Biochemist: The target is a SnoaL-like domain-containing protein from Pseudomonadota: MSAPDNDPYTSFIHAQVSAWNNGDKEAFLAAYKSIAPGKLTIEYVGRTPPTDGWAVLEQMWTNTNAIVNIEECVLIANGNEVACHNRNHMPSRDMTIETIEVYSFNGEDLAIRYFVKQ

The starting nanobody, numbered sequentially along its chain, is: EVQLLESGGGEVQPGGSLRLSCAASGFTLGRYRMSWYRQAPGKQREWVSVIGVDGNTHYAESVKGRFTISRDNAKNTLYLQMSSLRAEDTAVYYCAKISKGGTSRDADYWGQGTLVTVKP

Every structure and binding effect we discuss is a computational prediction, not a measurement.

What does D106N do? The binder's Asp106, in CDR3, rests against target Pro91.

Structural biologist: It is predicted to be harmless but brings no gain, so the starting sequence remains the working design. Asn106 lies against the same proline, which suggests that the negative charge matters little here.

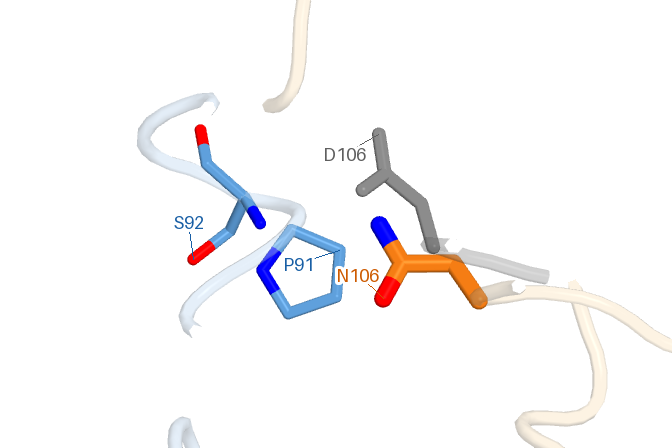
D106N beside target Pro91 and Ser92, with the old side chain gray, the new one orange and target residues blue. The close-ups each come from a single predicted structure, whose polar contacts are dashed; the text goes by what most predictions agree on, which may be fewer bonds.

Biochemist: And D106F, at that same contact with target Pro91?

Structural biologist: Predicted affinity is far lower, and Asp106 stays. The mutant has no reliable placement on the target. Aromatic rings often stack well on proline, but this one may be too bulky for the space.

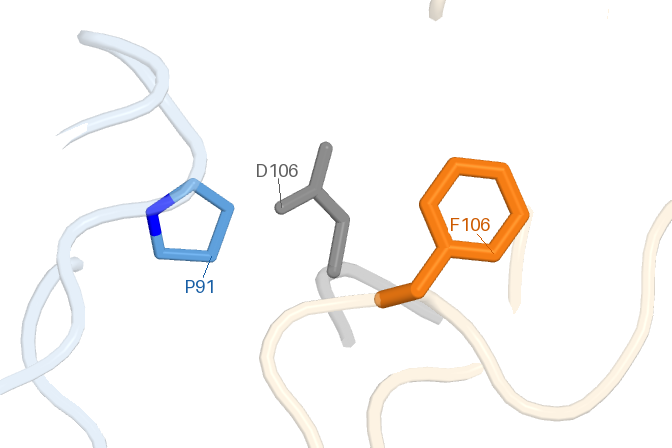
D106F laid onto the earlier design's pose, with target Pro91.

Biochemist: What about R31S with D106G? The binder's Arg31, in CDR1, grazes target Asn22, and its Asp106 still meets target Pro91.

Structural biologist: The pair is predicted to improve binding, and both mutations enter the working design. Ser31 still grazes target Asn22, while Gly106 only brushes target Pro91. The contacts don't explain the gain. Less bulk or a more flexible CDR3 might help, but neither mutation can be credited alone.

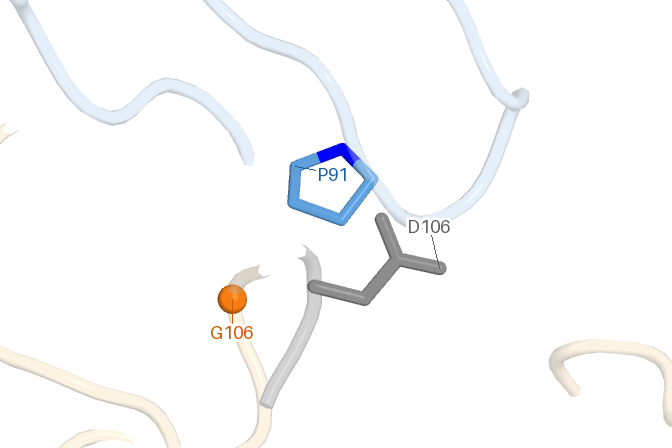
D106G with target Pro91.

Biochemist: How do K100S and R105F fare together? In CDR3, Lys100 leans on target Asn22 and Arg105 just reaches target Pro91.

Structural biologist: They are predicted to be very harmful and are dropped. No dependable pose emerges. Serine may be too short to replace the lysine's packing, or phenylalanine may fit poorly where a flexible, charged arginine sits.

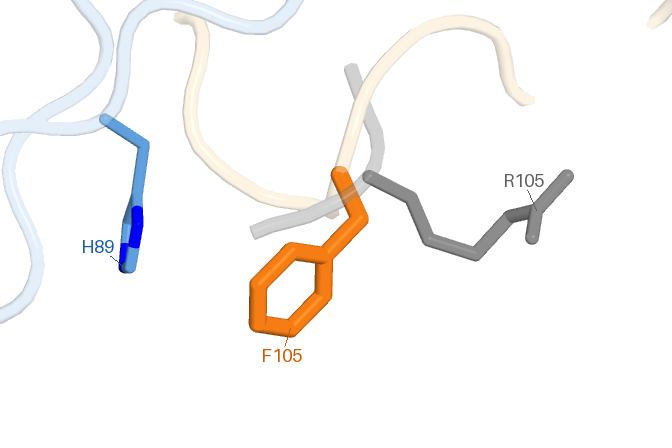
R105F laid onto the earlier design's pose, with target His89.

Biochemist: The backbone of Thr103, also in CDR3, hydrogen-bonds to target Asn69. What happens with T103L?

Structural biologist: This is predicted to impair binding severely, so threonine stays. The mutant cannot be placed with confidence. A backbone bond needs no particular side chain, so I suspect that the larger, nonpolar leucine suits this polar patch poorly or changes the loop's shape.

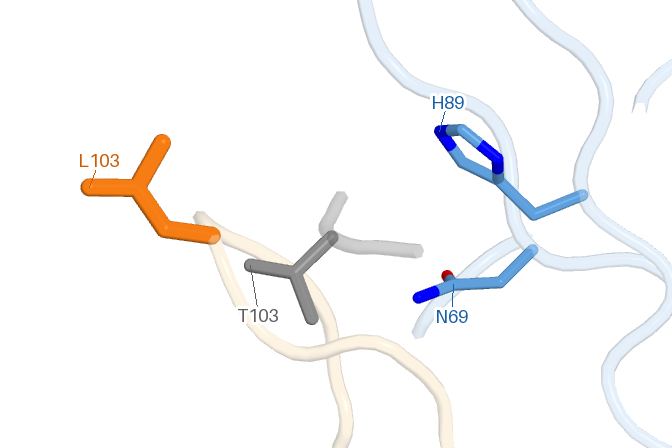
T103L laid onto the earlier design's pose, with target Asn69 and His89.

Biochemist: And S99P with G101S? In CDR3, Ser99 lightly touches target Asn69, and the Gly101 backbone hydrogen-bonds to it.

Structural biologist: Predicted affinity is higher, and both join the working design. The backbone bond to target Asn69 now comes from Pro99, while Ser101 only skims that residue. Binder Thr103 also gains packing against target Glu71. Proline restricts the backbone and may hold the loop in a useful shape, though replacing a flexible glycine could do that too.

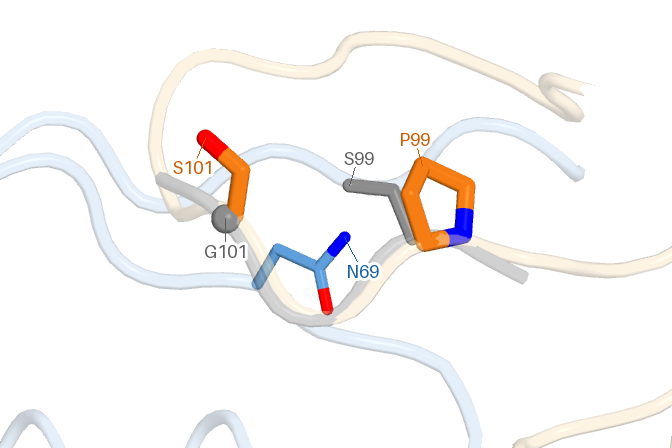
G101S and S99P with target Asn69.

Biochemist: What of S31R with H58F? The binder's Ser31 brushes target Asn22, and His58 in CDR2 sits against target Asn63 and Ile67.

Structural biologist: Together they are predicted to be strongly harmful, and neither is kept. Arg31 makes the same faint contact, while Phe58 keeps both helix partners and adds target Ala66. More packing is therefore no guarantee of a gain. Histidine's polar ring may suit this spot better, or the returning arginine may carry the cost.

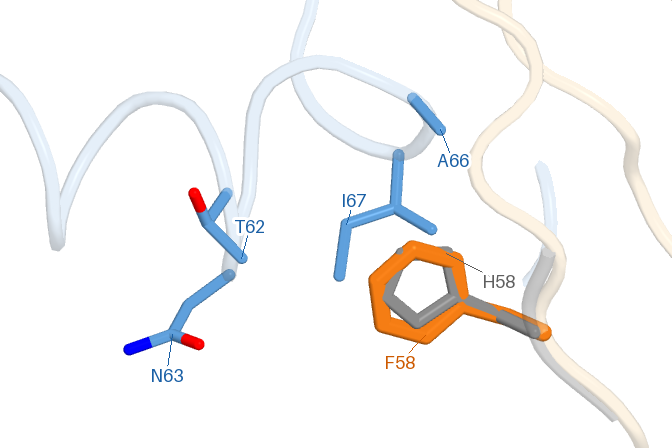
H58F with target Thr62, Asn63, Ala66 and Ile67.

Biochemist: Gly52 in CDR2 makes only glancing contact with target Ala66. What does G52M give?

Structural biologist: Much lower predicted affinity, so glycine is retained. The model finds no convincing arrangement for the complex. There is probably too little room for methionine so close to the target helix, or CDR2 may need glycine's backbone freedom.

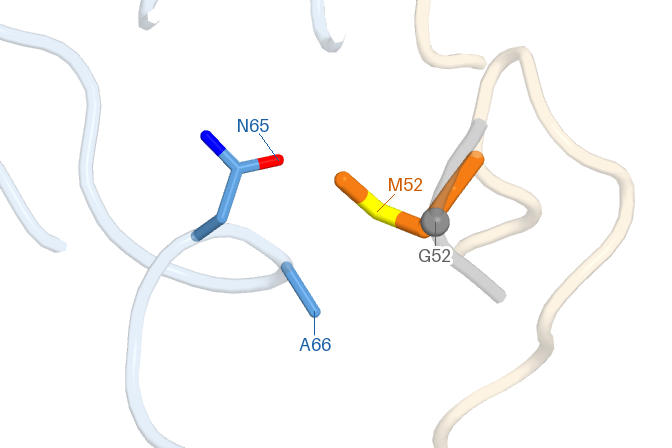
G52M with target Asn65 and Ala66.

Biochemist: In the working design, Arg105 now lies against target His89. What about reversing its charge with R105D?

Structural biologist: That is predicted to be helpful, and it is carried forward. Asp105 only grazes target Asn69 and Pro91, but its neighbours adjust. Binder Ser104 takes over the packing against target His89, and binder Thr103 trades its contact with target Glu71 for a backbone bond to target Asn69. Binder Arg33 loses a bond to the backbone of target Trp20. The shorter, acidic side chain may help indirectly by letting CDR3 settle better along the target's strands.

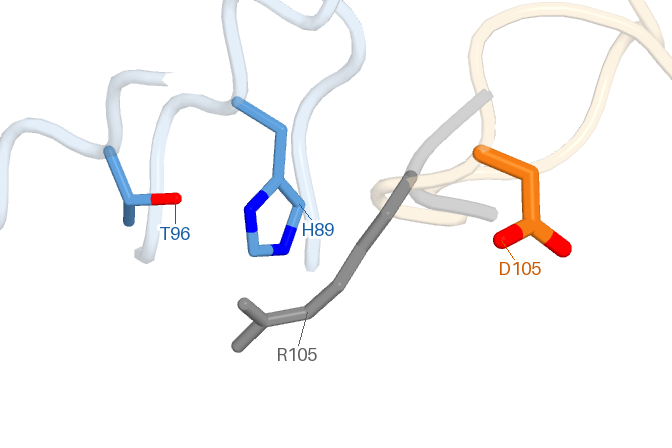
R105D with target His89 and Thr96.

Biochemist: How about D54E with S101K? Asp54 in CDR2 both hydrogen-bonds to and presses against target Trp61, while binder Ser101 skims target Asn21 and Asn69.

Structural biologist: Predicted affinity is far lower, and the working design stands. Glu54 keeps the hydrogen bond, but its packing moves from target Trp61 to Lys25. Lys101 scarcely reaches target Asn69. Glutamate's extra length may spoil a close fit despite the attractive charge nearby, although the new lysine could also be responsible.

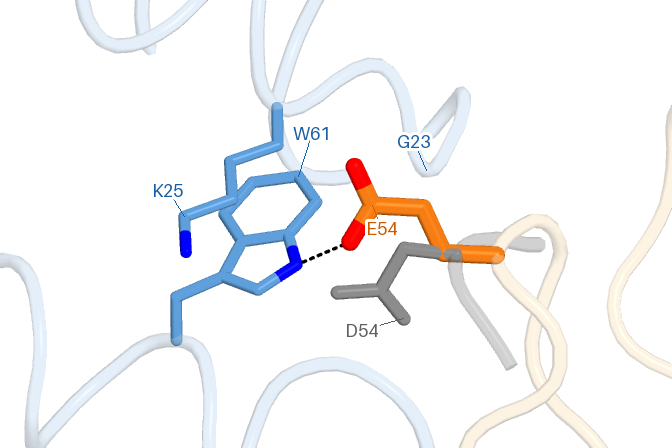
D54E with target Gly23, Lys25 and Trp61.

Biochemist: And S31N with P99N? The binder's Ser31 lightly contacts target Asn22, and its Pro99 now only brushes target Asn21 and Asn69.

Structural biologist: These are predicted to impair binding greatly and are left out. Both new asparagines graze target Asn22, and Asn99 also grazes target Asn21. Binder Asp54, His58 and Lys100 lose their packing against target Trp61, Asn63 and Asn22, respectively. Binder Arg33 gains packing against target Asn21 and Asn65, and binder Asn56 bonds to the backbone of target Thr62. Such scattered changes might reflect a loop loosened by losing proline, but that mutation isn't isolated.

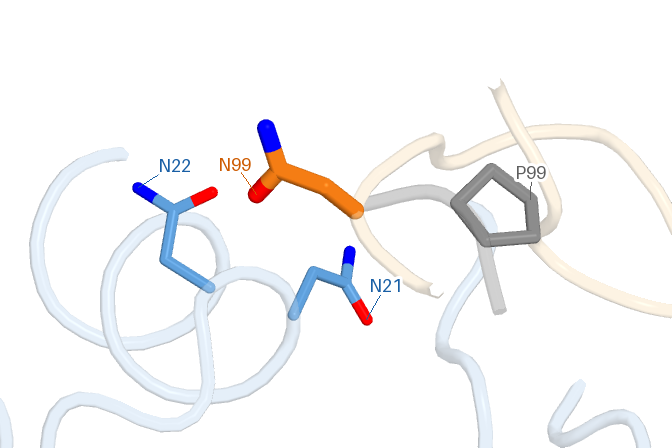
P99N with target Asn21 and Asn22.

Biochemist: What do G102T and D105I do? The binder's Gly102 skims target Asn21, Asn69, Ile70, Glu71 and His89, and its Asp105 grazes target Asn69 and Pro91.

Structural biologist: The combination is predicted to be very harmful, so it isn't adopted. Thr102 presses on target Ile70 and Glu71, and Ile105 just reaches target Pro91. Binder Arg33 regains its bond to the target Trp20 backbone, but CDR3 loses both the Thr103 bond to target Asn69 and the Ser104 contact with target His89. Either branched side chain could be pushing the loop out of position.

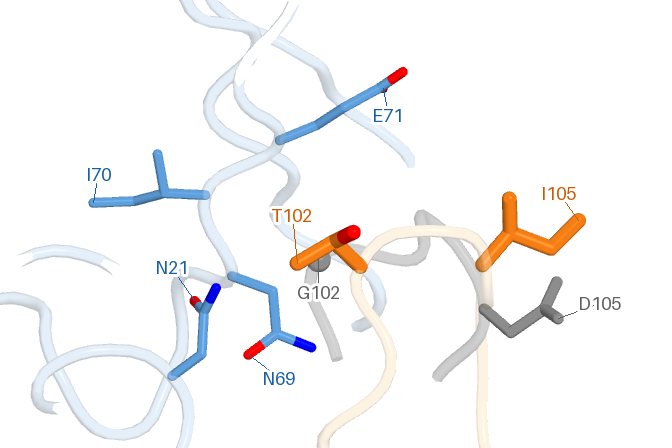
G102T and D105I with target Asn21, Asn69, Ile70 and Glu71.

Biochemist: Suppose P99N comes with S101D. The binder's Pro99 and Ser101 each lightly touch target Asn21 and Asn69.

Structural biologist: Predicted affinity is much lower, and both mutations are discarded. There is no trustworthy pose to read contacts from. Losing proline is again a plausible cause, but so is adding a negative charge to this part of the loop.

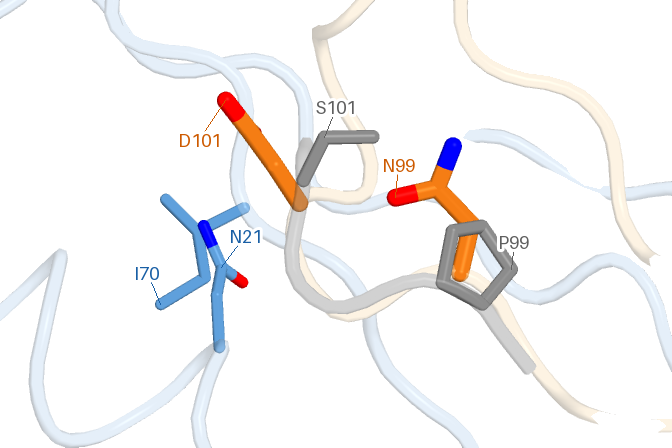
P99N and S101D laid onto the earlier design's pose, with target Asn21 and Ile70.

Biochemist: What about D54N with P99R? Binder Asp54 has its hydrogen bond and packing with target Trp61, and binder Pro99 its light contacts with target Asn21 and Asn69.

Structural biologist: The pair is predicted to impair binding sharply, leaving the working design unchanged. Asn54 merely brushes target Lys25 and Trp61. Arg99 grazes target Asn69, and binder Thr103 loses its bond to that residue. A neutral amide probably accepts tryptophan's hydrogen bond less well than a carboxylate does, though the proline is removed here too.

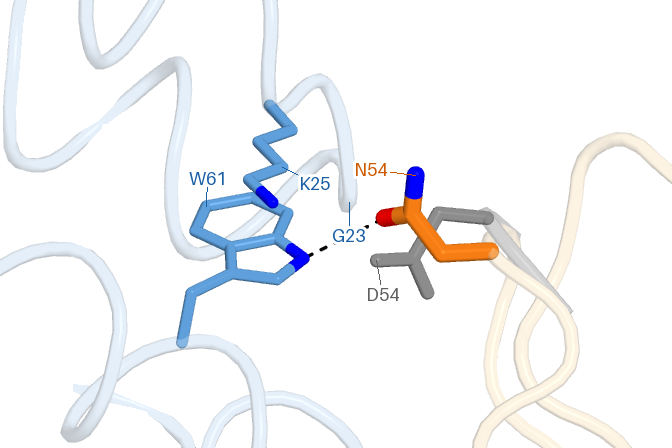
D54N with target Gly23, Lys25 and Trp61.

Biochemist: And N56T with T103L? Asn56 in CDR2 rests on target Thr62, and the binder's Thr103 backbone bonds to target Asn69.

Structural biologist: This mutant's predicted affinity is far lower, and it is set aside. Its position on the target is uncertain. T103L alone is already predicted to be very harmful in an earlier design, so it could account for this, and we learn little about N56T.

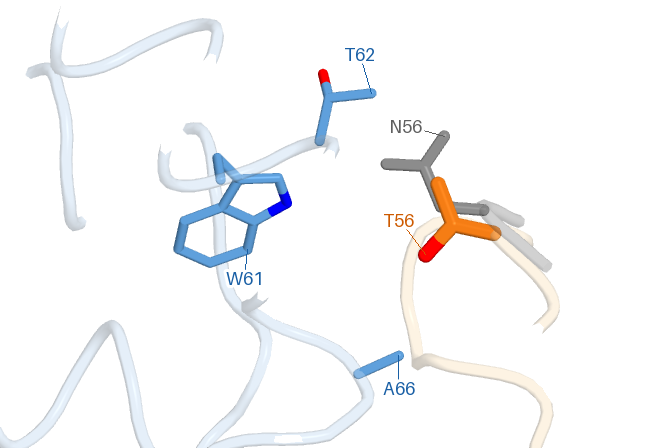
N56T with target Trp61, Thr62 and Ala66.

Biochemist: How does S104T with A107P turn out? In CDR3, Ser104 lies against target His89, while Ala107 has no consistent target contact.

Structural biologist: It is predicted to be highly harmful, and neither mutation stays. The binder shifts on the target, with neither new residue making steady contact. Binder Arg33 loses its bond to target Asn69, and binder Val50 and Lys100 lose their packing against target Ala66 and Asn22, respectively. Threonine's extra methyl or proline's backbone constraint may reshape CDR3 enough to disturb the wider interface.

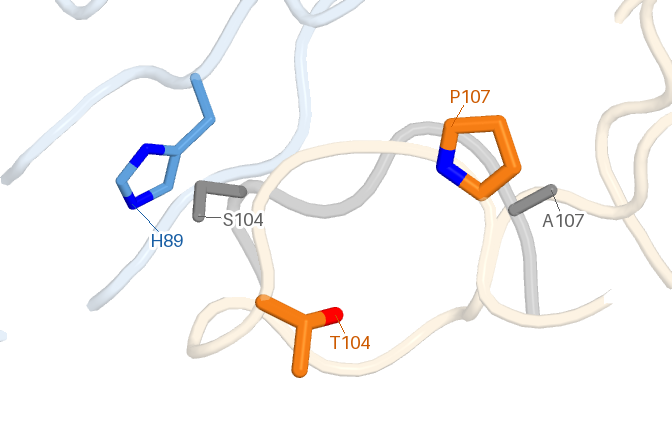
S104T and A107P with target His89.

Biochemist: What about I98L with T103N? Ile98 in CDR3 brushes target Ala66 and Asn69, and binder Thr103 has its backbone bond to that asparagine.

Structural biologist: Predicted affinity is about the same, so the working design is kept. Leu98 has no lasting contact, and Asn103 only grazes target Glu71. Binder Ser101 now supplies a backbone bond to target Asn69, and binder Asp105 replaces Ser104 against target His89. Binder Arg33 exchanges its bond to target Asn69 for one to the target Trp20 backbone. These trades seem to balance, suggesting that the loop can reach the same partners in several ways.

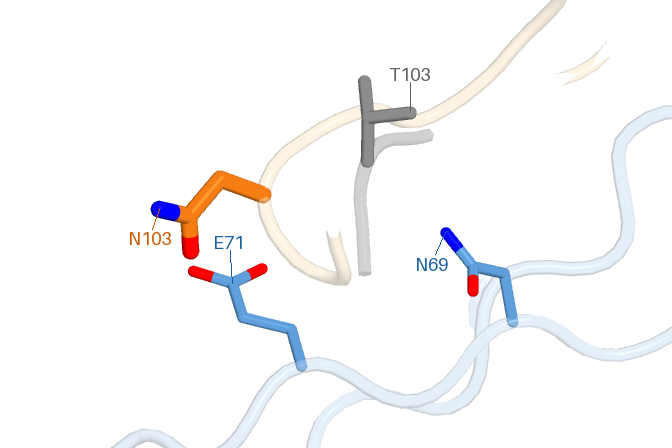
T103N with target Asn69 and Glu71.

Biochemist: Which design comes out best overall?

Structural biologist: The one carrying R31S, S99P, G101S, R105D and D106G. Its predicted affinity is far higher than the starting design's, and its interface is modelled with confidence: EVQLLESGGGEVQPGGSLRLSCAASGFTLGSYRMSWYRQAPGKQREWVSVIGVDGNTHYAESVKGRFTISRDNAKNTLYLQMSSLRAEDTAVYYCAKIPKSGTSDGADYWGQGTLVTVKP

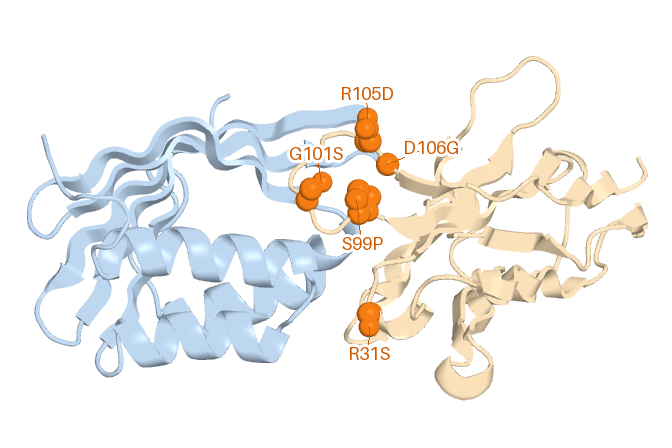
The whole final complex, with the target pale blue, the binder pale orange and side chains that differ from the start as orange spheres.

Biochemist: So what does this target want from a binder?

Structural biologist: The predictions favor a largely polar, closely fitted surface. The binder's Arg33 hydrogen-bonds to target Asn69 and to the backbones of target Asn21, Asn65 and Val68, and it rests on target Ala66. The binder's Trp47, Val50 and Val53 supply nonpolar packing against target Ser92, Ala66 and Gly23, respectively. None of these binder positions is mutated, so their importance is inferred from the structure.

In CDR2, the favored residues are a small Gly52, a short, acidic Asp54 at target Trp61, and a polar Asn56 at target Thr62. Binder His58 bonds to that threonine's backbone and lies against target Asn63 and Ile67.

In CDR3, the predictions favor Pro99 with Ser101, the long Lys100 at target Asn22, and small or polar residues from 102 to 106, including aspartate at 105. This lets the loop's backbone bond to target Asn69 while its Ser104 meets target His89. Many of these preferences rest on paired mutations and are tentative. The clearest thing to avoid is a bulky, nonpolar side chain at binder position 52, 103 or 106, where one such mutation alone is predicted to impair binding severely.